# Fitting an antibody Fv to a helix-turn-helix regulator

A surface that mixes oily side chains with charged groups and exposed backbone poses a chemical problem: a binder must cover the nonpolar parts without stranding polar atoms that previously had water as a partner. Here that surface belongs to a helix-turn-helix transcriptional regulator from Enterobacterales, possibly one domain of the full protein. All structures and binding effects are computed, and none has been tested by experiment.

Target sequence: MNTTFPLNDDFKPIPINGYLSKNDLCNFFRISRSTLNRWIRNGDIPGPEFIGRIEVGWKPEFLKVSRT

Starting Fv: VH: QVQLVQSGAEVKKPGASVKVSCKASGYTFTFARLHWVRQAPGQGLEWMGETIYAIGHTTYNEKFKGKATMTRDTSTSTAYMELSSLRSEDTAVYYCTIHFPLQPPSGYWGQGTLVTVSS VL: DIVMTQTPLSLSVTPGQPASISCRSSQSLVRSDGNTDLEWYLQKPGQSPKLLIYKVSNRASGVPDRFSGSGSGTGFTLKISRVEAEDVGVYYCFQSSHLPLTFGGGTKLEIK

Here is the predicted structure of the unmutated complex.
Amino acid sequence: MNTTFPLNDDFKPIPINGYLSKNDLCNFFRISRSTLNRWIRNGDIPGPEFIGRIEVGWKPEFLKVSRT
Amino acid sequence: QVQLVQSGAEVKKPGASVKVSCKASGYTFTFARLHWVRQAPGQGLEWMGETIYAIGHTTYNEKFKGKATMTRDTSTSTAYMELSSLRSEDTAVYYCTIHFPLQPPSGYWGQGTLVTVSS
Amino acid sequence: DIVMTQTPLSLSVTPGQPASISCRSSQSLVRSDGNTDLEWYLQKPGQSPKLLIYKVSNRASGVPDRFSGSGSGTGFTLKISRVEAEDVGVYYCFQSSHLPLTFGGGTKLEIK
């Protein structure tokens, strides 16, 4: 599913196929970057993943519905 | 398959409060956005607000701030909307509907809860 | 608040004939990420609303291909290429691009 415009922003992280960016989460949650960072600091959502020292973002599975 | 089951119809007097529930069947909501929408008799649809279920973050339509209070109980997979200081103009069917992240809008809606406010 | 204006308020259509419903927003629905979150819903008599179209032109699962959506910016159209009896109800456009989220006023479709 393509949720971004082709003129997507220059993200600080080097994109890895299949990872969500902070911008993606801000758009989904309809929040500012500062609010997202606060939620991460407070543990309301997990922090981004890294490959080595490079931030790659979030795997989509973290947002998916779980069956009960 | 997600089913949203809402609490039953309510008849209330002006000045009272009512709490409508919306329970997911067969799923945990996680980071879904749960919306409340009202429809007065013979009228159109009106968005009241949304809650990001896992976090409890709520965004209200300014029109309903002070009237509606939206909450959720993570242990029971249930969202709530409380309407306070009811007036006859609050008579409506109240729907819950859910949008899941990273998926096309699912179109899952509760069956609606009629709240009737009359003296 | 973004006002969503639908026209016409109602229309009567002979079965098998096309129908077209217009929705105009008071502001552009293009988000900063380039998405346009414009949806169309059908509420059949006595039922909850059902999603027909999302992101302007994408049909929801199970929606017949006689339904199509188009438009950009502030002007959007829902078309039904051949109206059938089960298409009776009230059609709503809905924007979820900008808070607060807003519905159009509705368009009643009847069979004549």

Numbering is sequential along each chain and follows no antibody scheme. Binder residues are labeled VH or VL; all others are the target's. Each mutant is built from, and compared with, the best design so far, called the incumbent.

## Mutant 1

VH F31I with VH I52L scores below the starting design. VH F31, in CDR-H1, lies against target F29, I45, F62 and L63, while VH I52, in CDR-H2, meets F29 and W39. The mutant cannot be placed reliably, so its contacts are unknown. Both replacements remain hydrophobic, suggesting that shape matters on this patch.

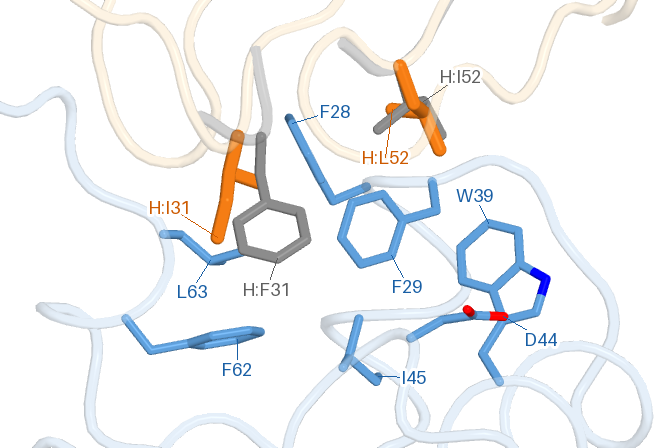
VH F31I and I52L overlaid on the incumbent's pose near target F29, W39 and F62, with old side chains gray, new ones orange and target residues blue. Only one of the repeated predictions is pictured each time, with dashes for its possible hydrogen bonds; the text follows the consensus of the predictions, so the two can differ.

## Mutant 2

With VH I55T, VH H57R and VL L99R, predicted affinity decreases sharply. VH I55 and H57 originally cover target W39, and VL L99 rests on R30. No dependable pose emerges. Plausibly, threonine offers tryptophan less nonpolar surface, and an arginine beside R30 brings like charges together.

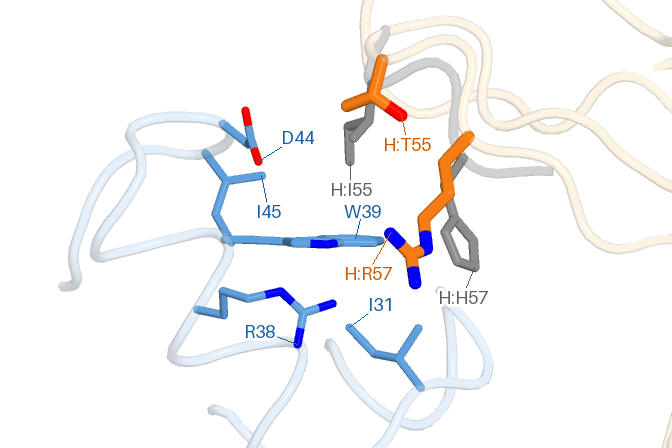
VH I55T and H57R overlaid on the incumbent's pose near target R38, W39 and D44.

## Mutant 3

The pair VH F31I and VL L101F comes out behind in the prediction. It removes the same aromatic ring as mutant 1 and enlarges a CDR-L3 residue that touches target R30. The binding mode is uncertain. Suspicion falls on the shared VH F31I, although it is never tested alone.

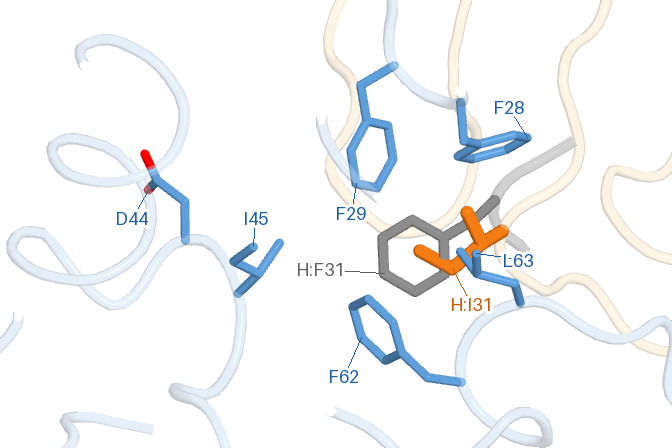
VH F31I near target F29, I45, F62 and L63.

## Mutant 4

VL D33E with VL K55R scores level with the incumbent, which stays. The longer glutamate still touches target N27 but loses aspartate's hydrogen bond to it. Where the CDR-L2 lysine had no lasting contact, arginine reaches F11 and hydrogen-bonds to the D9 backbone. The pose shifts, and gain and loss may cancel.

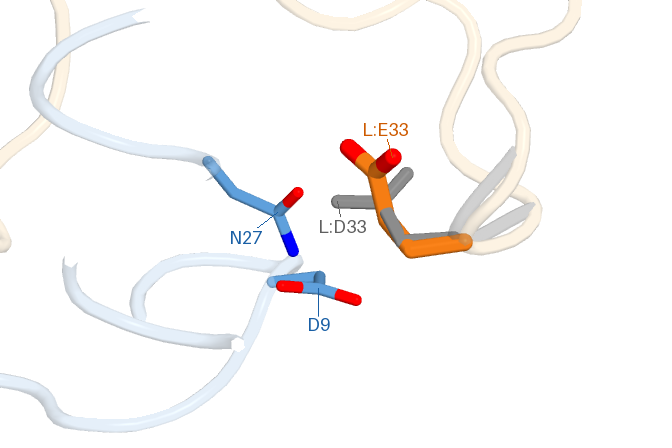
VL D33E near target N27 and D9, with the incumbent overlaid on the new pose.

## Mutant 5

Combining VH R33Q and VH L102F is predicted to be harmless but no improvement. Glutamine keeps arginine's hydrogen bond to the target F28 backbone and replaces a like-charge approach to R30 with another hydrogen bond. In a shifted pose, the CDR-H3 phenylalanine retains L20 and L63, leaves P60, and adds F11, D24 and F28. These contacts look attractive, yet neither mutation is carried forward.

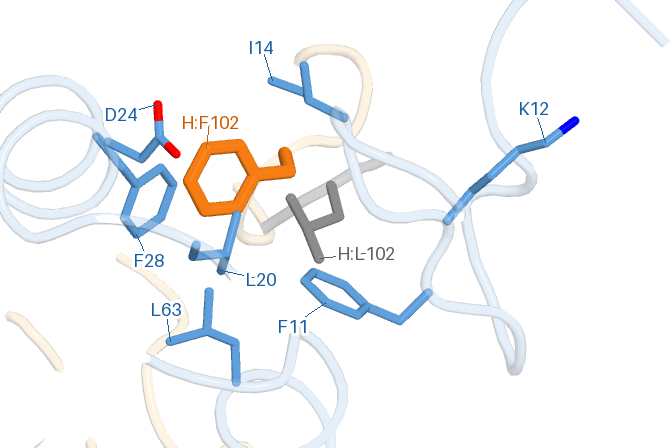
VH L102F near target F11, L20, F28 and L63, with the incumbent overlaid on the new pose.

## Mutant 6

The set VH G26D, VH I55Y and VL K55Y is disfavored by the calculation and yields no trustworthy pose. VH G26 pairs with target T68 through its backbone, and aspartate may restrict the conformation this requires. Tyrosine could also crowd W39 and D44, where VH I55 fits. VL K55 has no steady contact to lose.

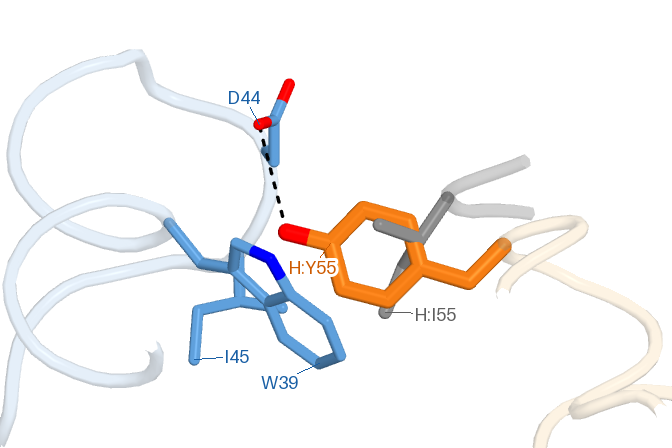
VH I55Y near target W39, D44 and I45.

## Mutant 7

VH F31V, VH F100Q and VH L102S together are predicted to be harmful. The original side chains cover, respectively, the target's F29 patch, V65, and the group L20, P60 and L63. The model leaves the new arrangement unresolved, but smaller or more polar replacements would be expected to bury less hydrophobic surface.

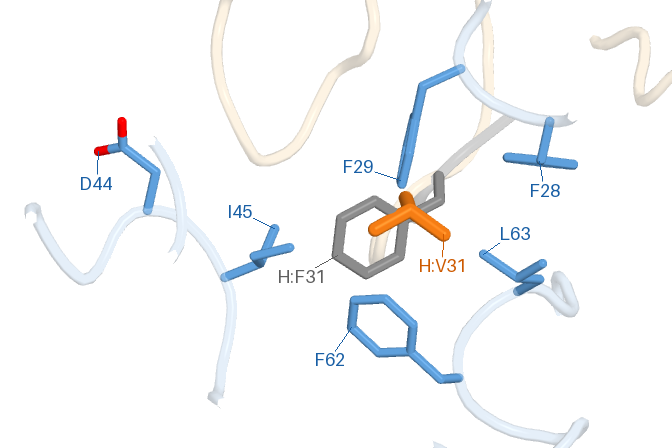
VH F31V near target F29, I45, F62 and L63.

## Mutant 8

With VH R33F and VH Q103Y, predicted affinity increases, and this mutant becomes the incumbent. VH F33 gives up the hydrogen bond to target F28, but it rests on F29 and removes the positive charge near R30. VH Q103 had no steady partner, whereas tyrosine lies against F11, K12, P13, K64 and V65 and hydrogen-bonds to the V65 backbone.

As the pose adjusts, VH L102 pairs with the target I14 backbone and VH F100 reaches F11, while VH P101 leaves L63. Tyrosine seems suited to these loops because it offers both a broad ring and a polar tip, though the two mutations share the credit.

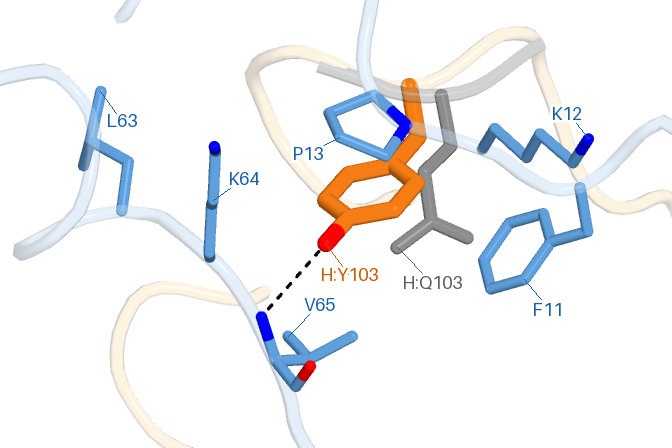
VH Q103Y among target F11, P13, K64 and V65, with the previous design overlaid on the new pose.

## Mutant 9

VH T28V with VL S96D scores far below the new incumbent. Valine resembles threonine in shape but lacks its hydroxyl: the main-chain pairing with target S66 survives, while the side-chain hydrogen bond disappears. VL D96 forms a salt bridge with R30, which serine only grazed. That bridge does not rescue the mutant, perhaps because shedding water from a charge is costly.

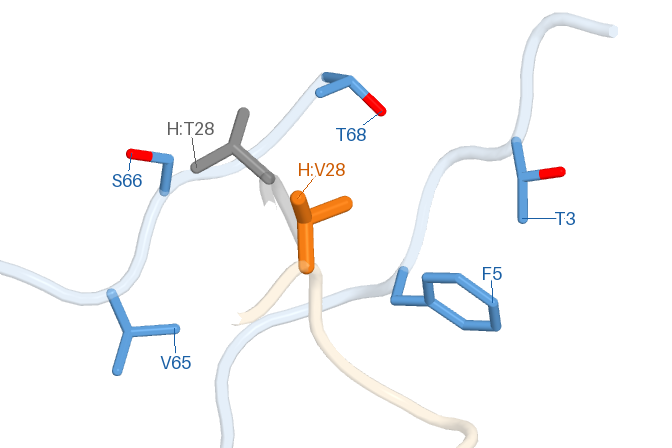
VH T28V near target S66 and T68.

## Mutant 10

For VH F31A, VH Y103L and VL D33Q, the calculation gives a large drop. Two aromatic rings go at once, one from the target's F29 patch and one from between F11 and V65, and the residue beside N27 loses its charge. With no credible pose, lost packing is only a likely explanation.

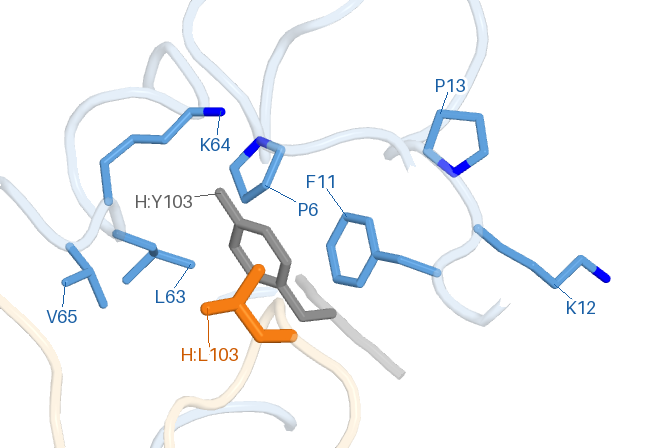
VH Y103L near target F11, P13 and V65.

## Mutant 11

VH F33Q with VH Y103F comes out behind in the prediction. Glutamine trades packing on target F29 for a hydrogen bond to the F28 backbone. VH F103 keeps only F11 of tyrosine's partners and cannot bond to V65. The pose shifts, and the hydrogen bond to N27 passes from VL S32 to VL D33. The tyrosine hydroxyl may help seat its ring, though the VH F33Q mutation clouds that inference.

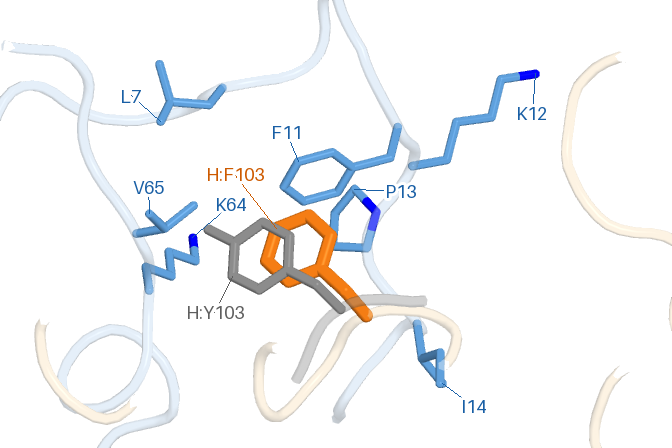
VH Y103F near target F11, P13 and V65.

## Mutant 12

The combination VH F33R, VH Y103Q and VH P104R is strongly disfavored by the calculation. The first two undo mutant 8, returning a positive charge to the vicinity of target R30 and leaving only glancing contact with F11 and V65. VH R104 merely brushes D10, as proline did K12. In the altered pose, VH G26 also loses its bond to T68.

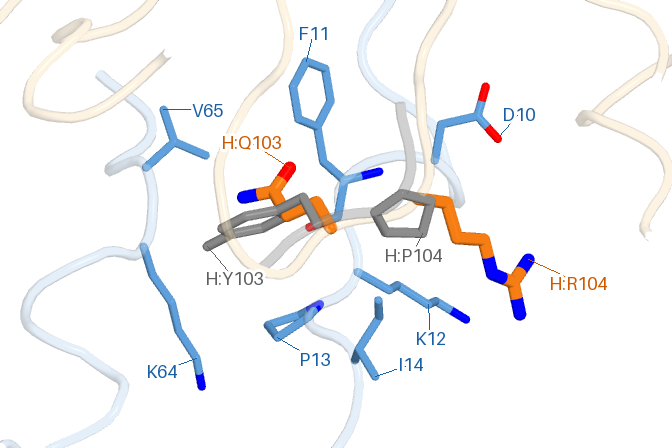
VH Y103Q and P104R near target D10, F11, K12 and V65.

## Mutant 13

VH Y27L, VH P101Y and VL D33H are jointly predicted to be very harmful. VH Y27 spans target F11, V65, S66 and R67, a surface leucine may be too small to cover. Replacing VH P101, which sits on F28, could reshape CDR-H3, and VL H33 alters the partner of N27. The complex is too uncertain to distinguish these possibilities.

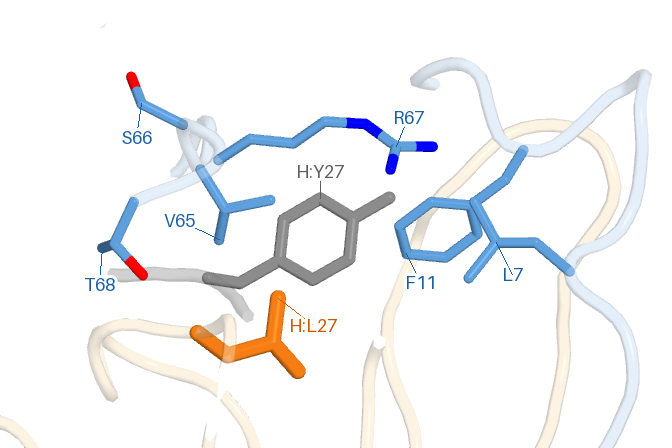
VH Y27L overlaid on the incumbent's pose near target F11, V65 and R67.

## Mutant 14

Under VH T28S and VH Y103L, predicted affinity decreases steeply. Serine preserves both hydrogen bonds to target S66 but loses threonine's packing there. Leucine only skims F11 through I14 and makes no bond to V65, while neighboring VH L102 loses I16. The heavier loss of contact points toward VH Y103L, without clearing the serine.

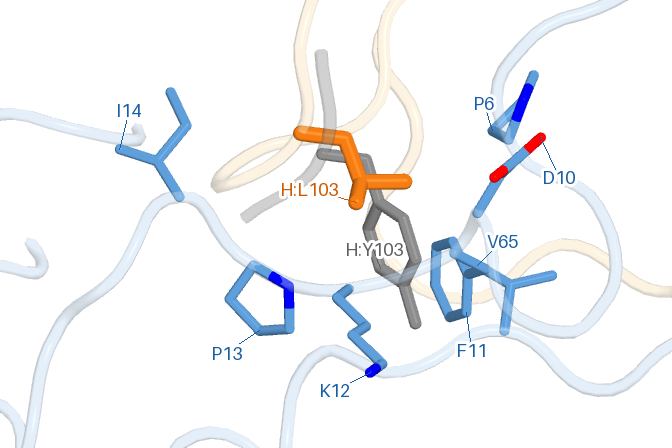
VH Y103L near target F11, K12, P13 and I14.

## Mutant 15

The trio VH F29L, VH H99N and VL L99N scores above the incumbent and replaces it. VL N99 hydrogen-bonds to target R30, where leucine only packed; a neutral amide can accept a bond from arginine without adding charge. VH L29 lightly touches V65, which phenylalanine did not steadily reach, and VH position 99 has no stable target contact before or after. The new bond is the most visible explanation, but the VH mutations may act by adjusting their loops.

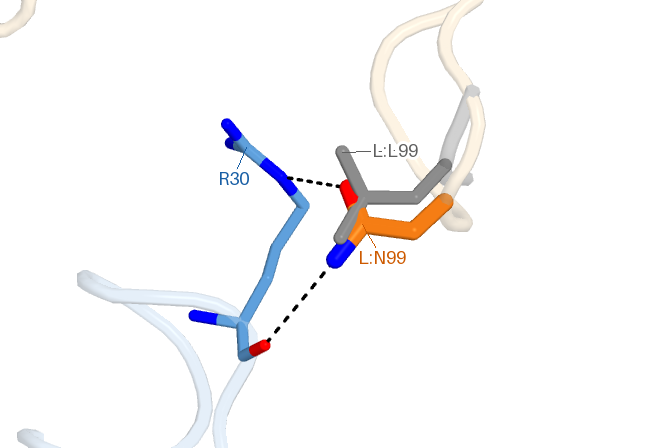
VL L99N beside target R30.

## Mutant 16

VH T28I, VH L29F and VH S106K together fall far behind in the prediction. Isoleucine loses both hydrogen bonds to target S66 and touches T68 instead. The restored VH F29 loses the light contact with V65, and VH Y27 no longer bonds to R67. Lysine adds packing on F11, evidently too little to compensate. As in mutant 9, removing the hydroxyl at VH 28 accompanies a large predicted loss.

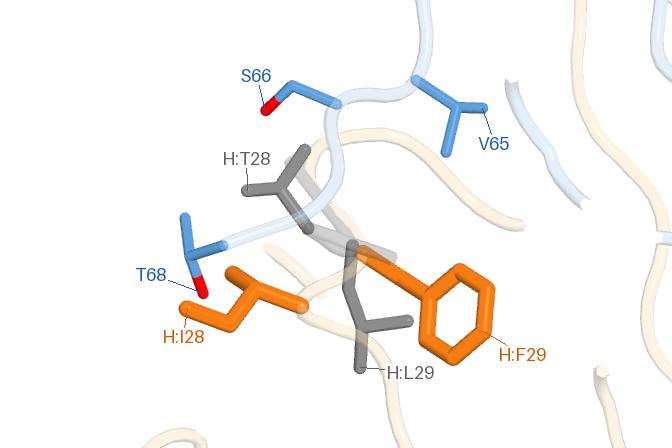
VH T28I and L29F near target V65, S66 and T68.

## Mutant 17

VH Y27N with VH P104T scores well below the incumbent. Asparagine makes only faint contact with target V65 through T68, giving up tyrosine's packing and its bond to R67. Next door, VH T28 loses both bonds to S66. Threonine exchanges proline's packing on I14 for hydrogen bonds to the D10 and K12 backbone, which apparently cannot offset the loosened CDR-H1.

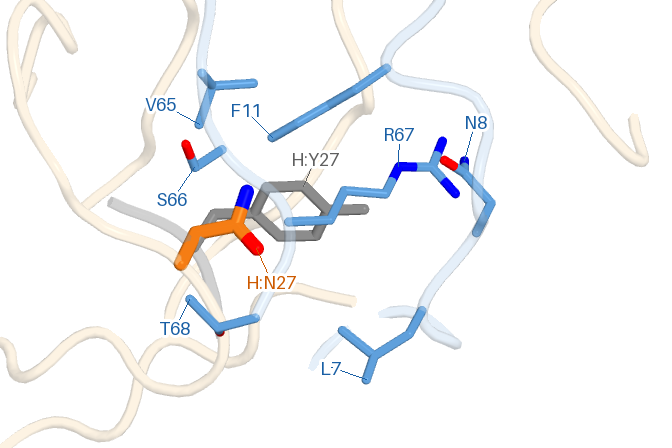
VH Y27N near target F11, V65, S66 and R67.

## Mutant 18

With VH Y27W, VH G107Y and VL R31Y, the predicted effect is severely harmful, and no convincing pose is found. Tryptophan may fit poorly where VH Y27 meets target F11 and R67. VL R31Y removes the arginine that bonds to the N27 backbone, and VH G107Y adds bulk at a position with no steady target contact. Their separate effects are unknown.

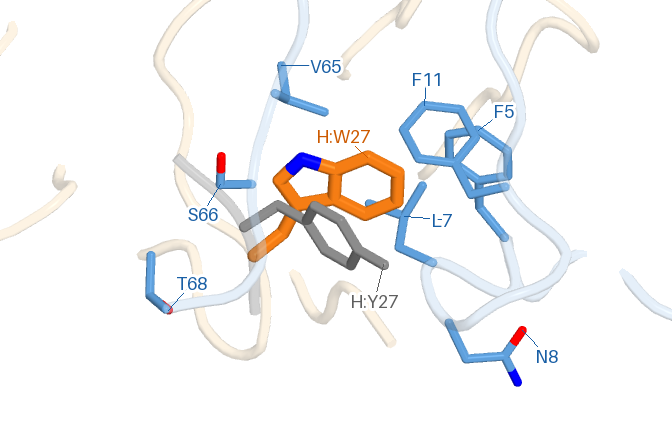
VH Y27W overlaid on the incumbent's pose near target F11, V65 and S66.

## The resulting design

The best design is mutant 15, which carries VH F29L, VH R33F, VH H99N, VH Q103Y and VL L99N. It scores far above the start, and its predicted interface is moderately confident.

Final Fv: VH: QVQLVQSGAEVKKPGASVKVSCKASGYTLTFAFLHWVRQAPGQGLEWMGETIYAIGHTTYNEKFKGKATMTRDTSTSTAYMELSSLRSEDTAVYYCTINFPLYPPSGYWGQGTLVTVSS VL: DIVMTQTPLSLSVTPGQPASISCRSSQSLVRSDGNTDLEWYLQKPGQSPKLLIYKVSNRASGVPDRFSGSGSGTGFTLKISRVEAEDVGVYYCFQSSHNPLTFGGGTKLEIK

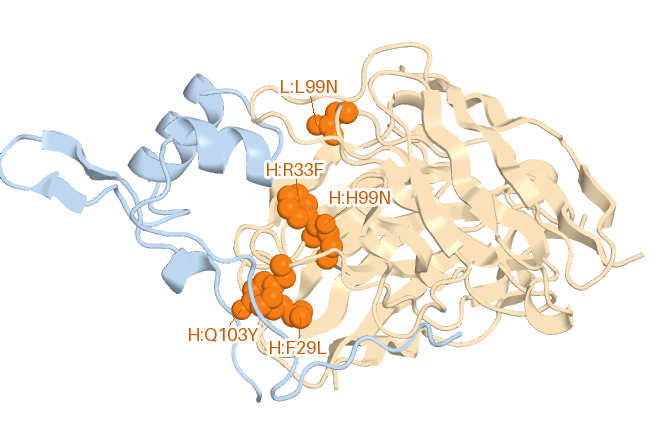
The final complex, with the target pale blue, the binder pale orange and side chains that differ from the start as orange spheres.

## What the target wants

The predictions favor aromatic cover for the target's hydrophobic helical surface: phenylalanine at VH 31 and 33 around F29, with VH I52, I55 and H57 on W39. Along the target's loops, they favor tyrosine at VH 27 and 103, each combining packing with a hydrogen bond, supported by nonpolar VH F100 and L102. VH G26 and T28 hold the backbone of the target's C-terminal tail. At target R30, the favored partners are acidic VH E50 and neutral VL N99, while polar VL R31 and S32 serve N27.

The calculations argue against shrinking the aromatic anchors, replacing VH Y27, Y103 or T28, and placing positive charge near target R30. An added salt bridge or hydrogen bond is no guarantee of higher predicted affinity when existing contacts are lost. Because every mutant combines mutations, these preferences are inferences from groups of changes.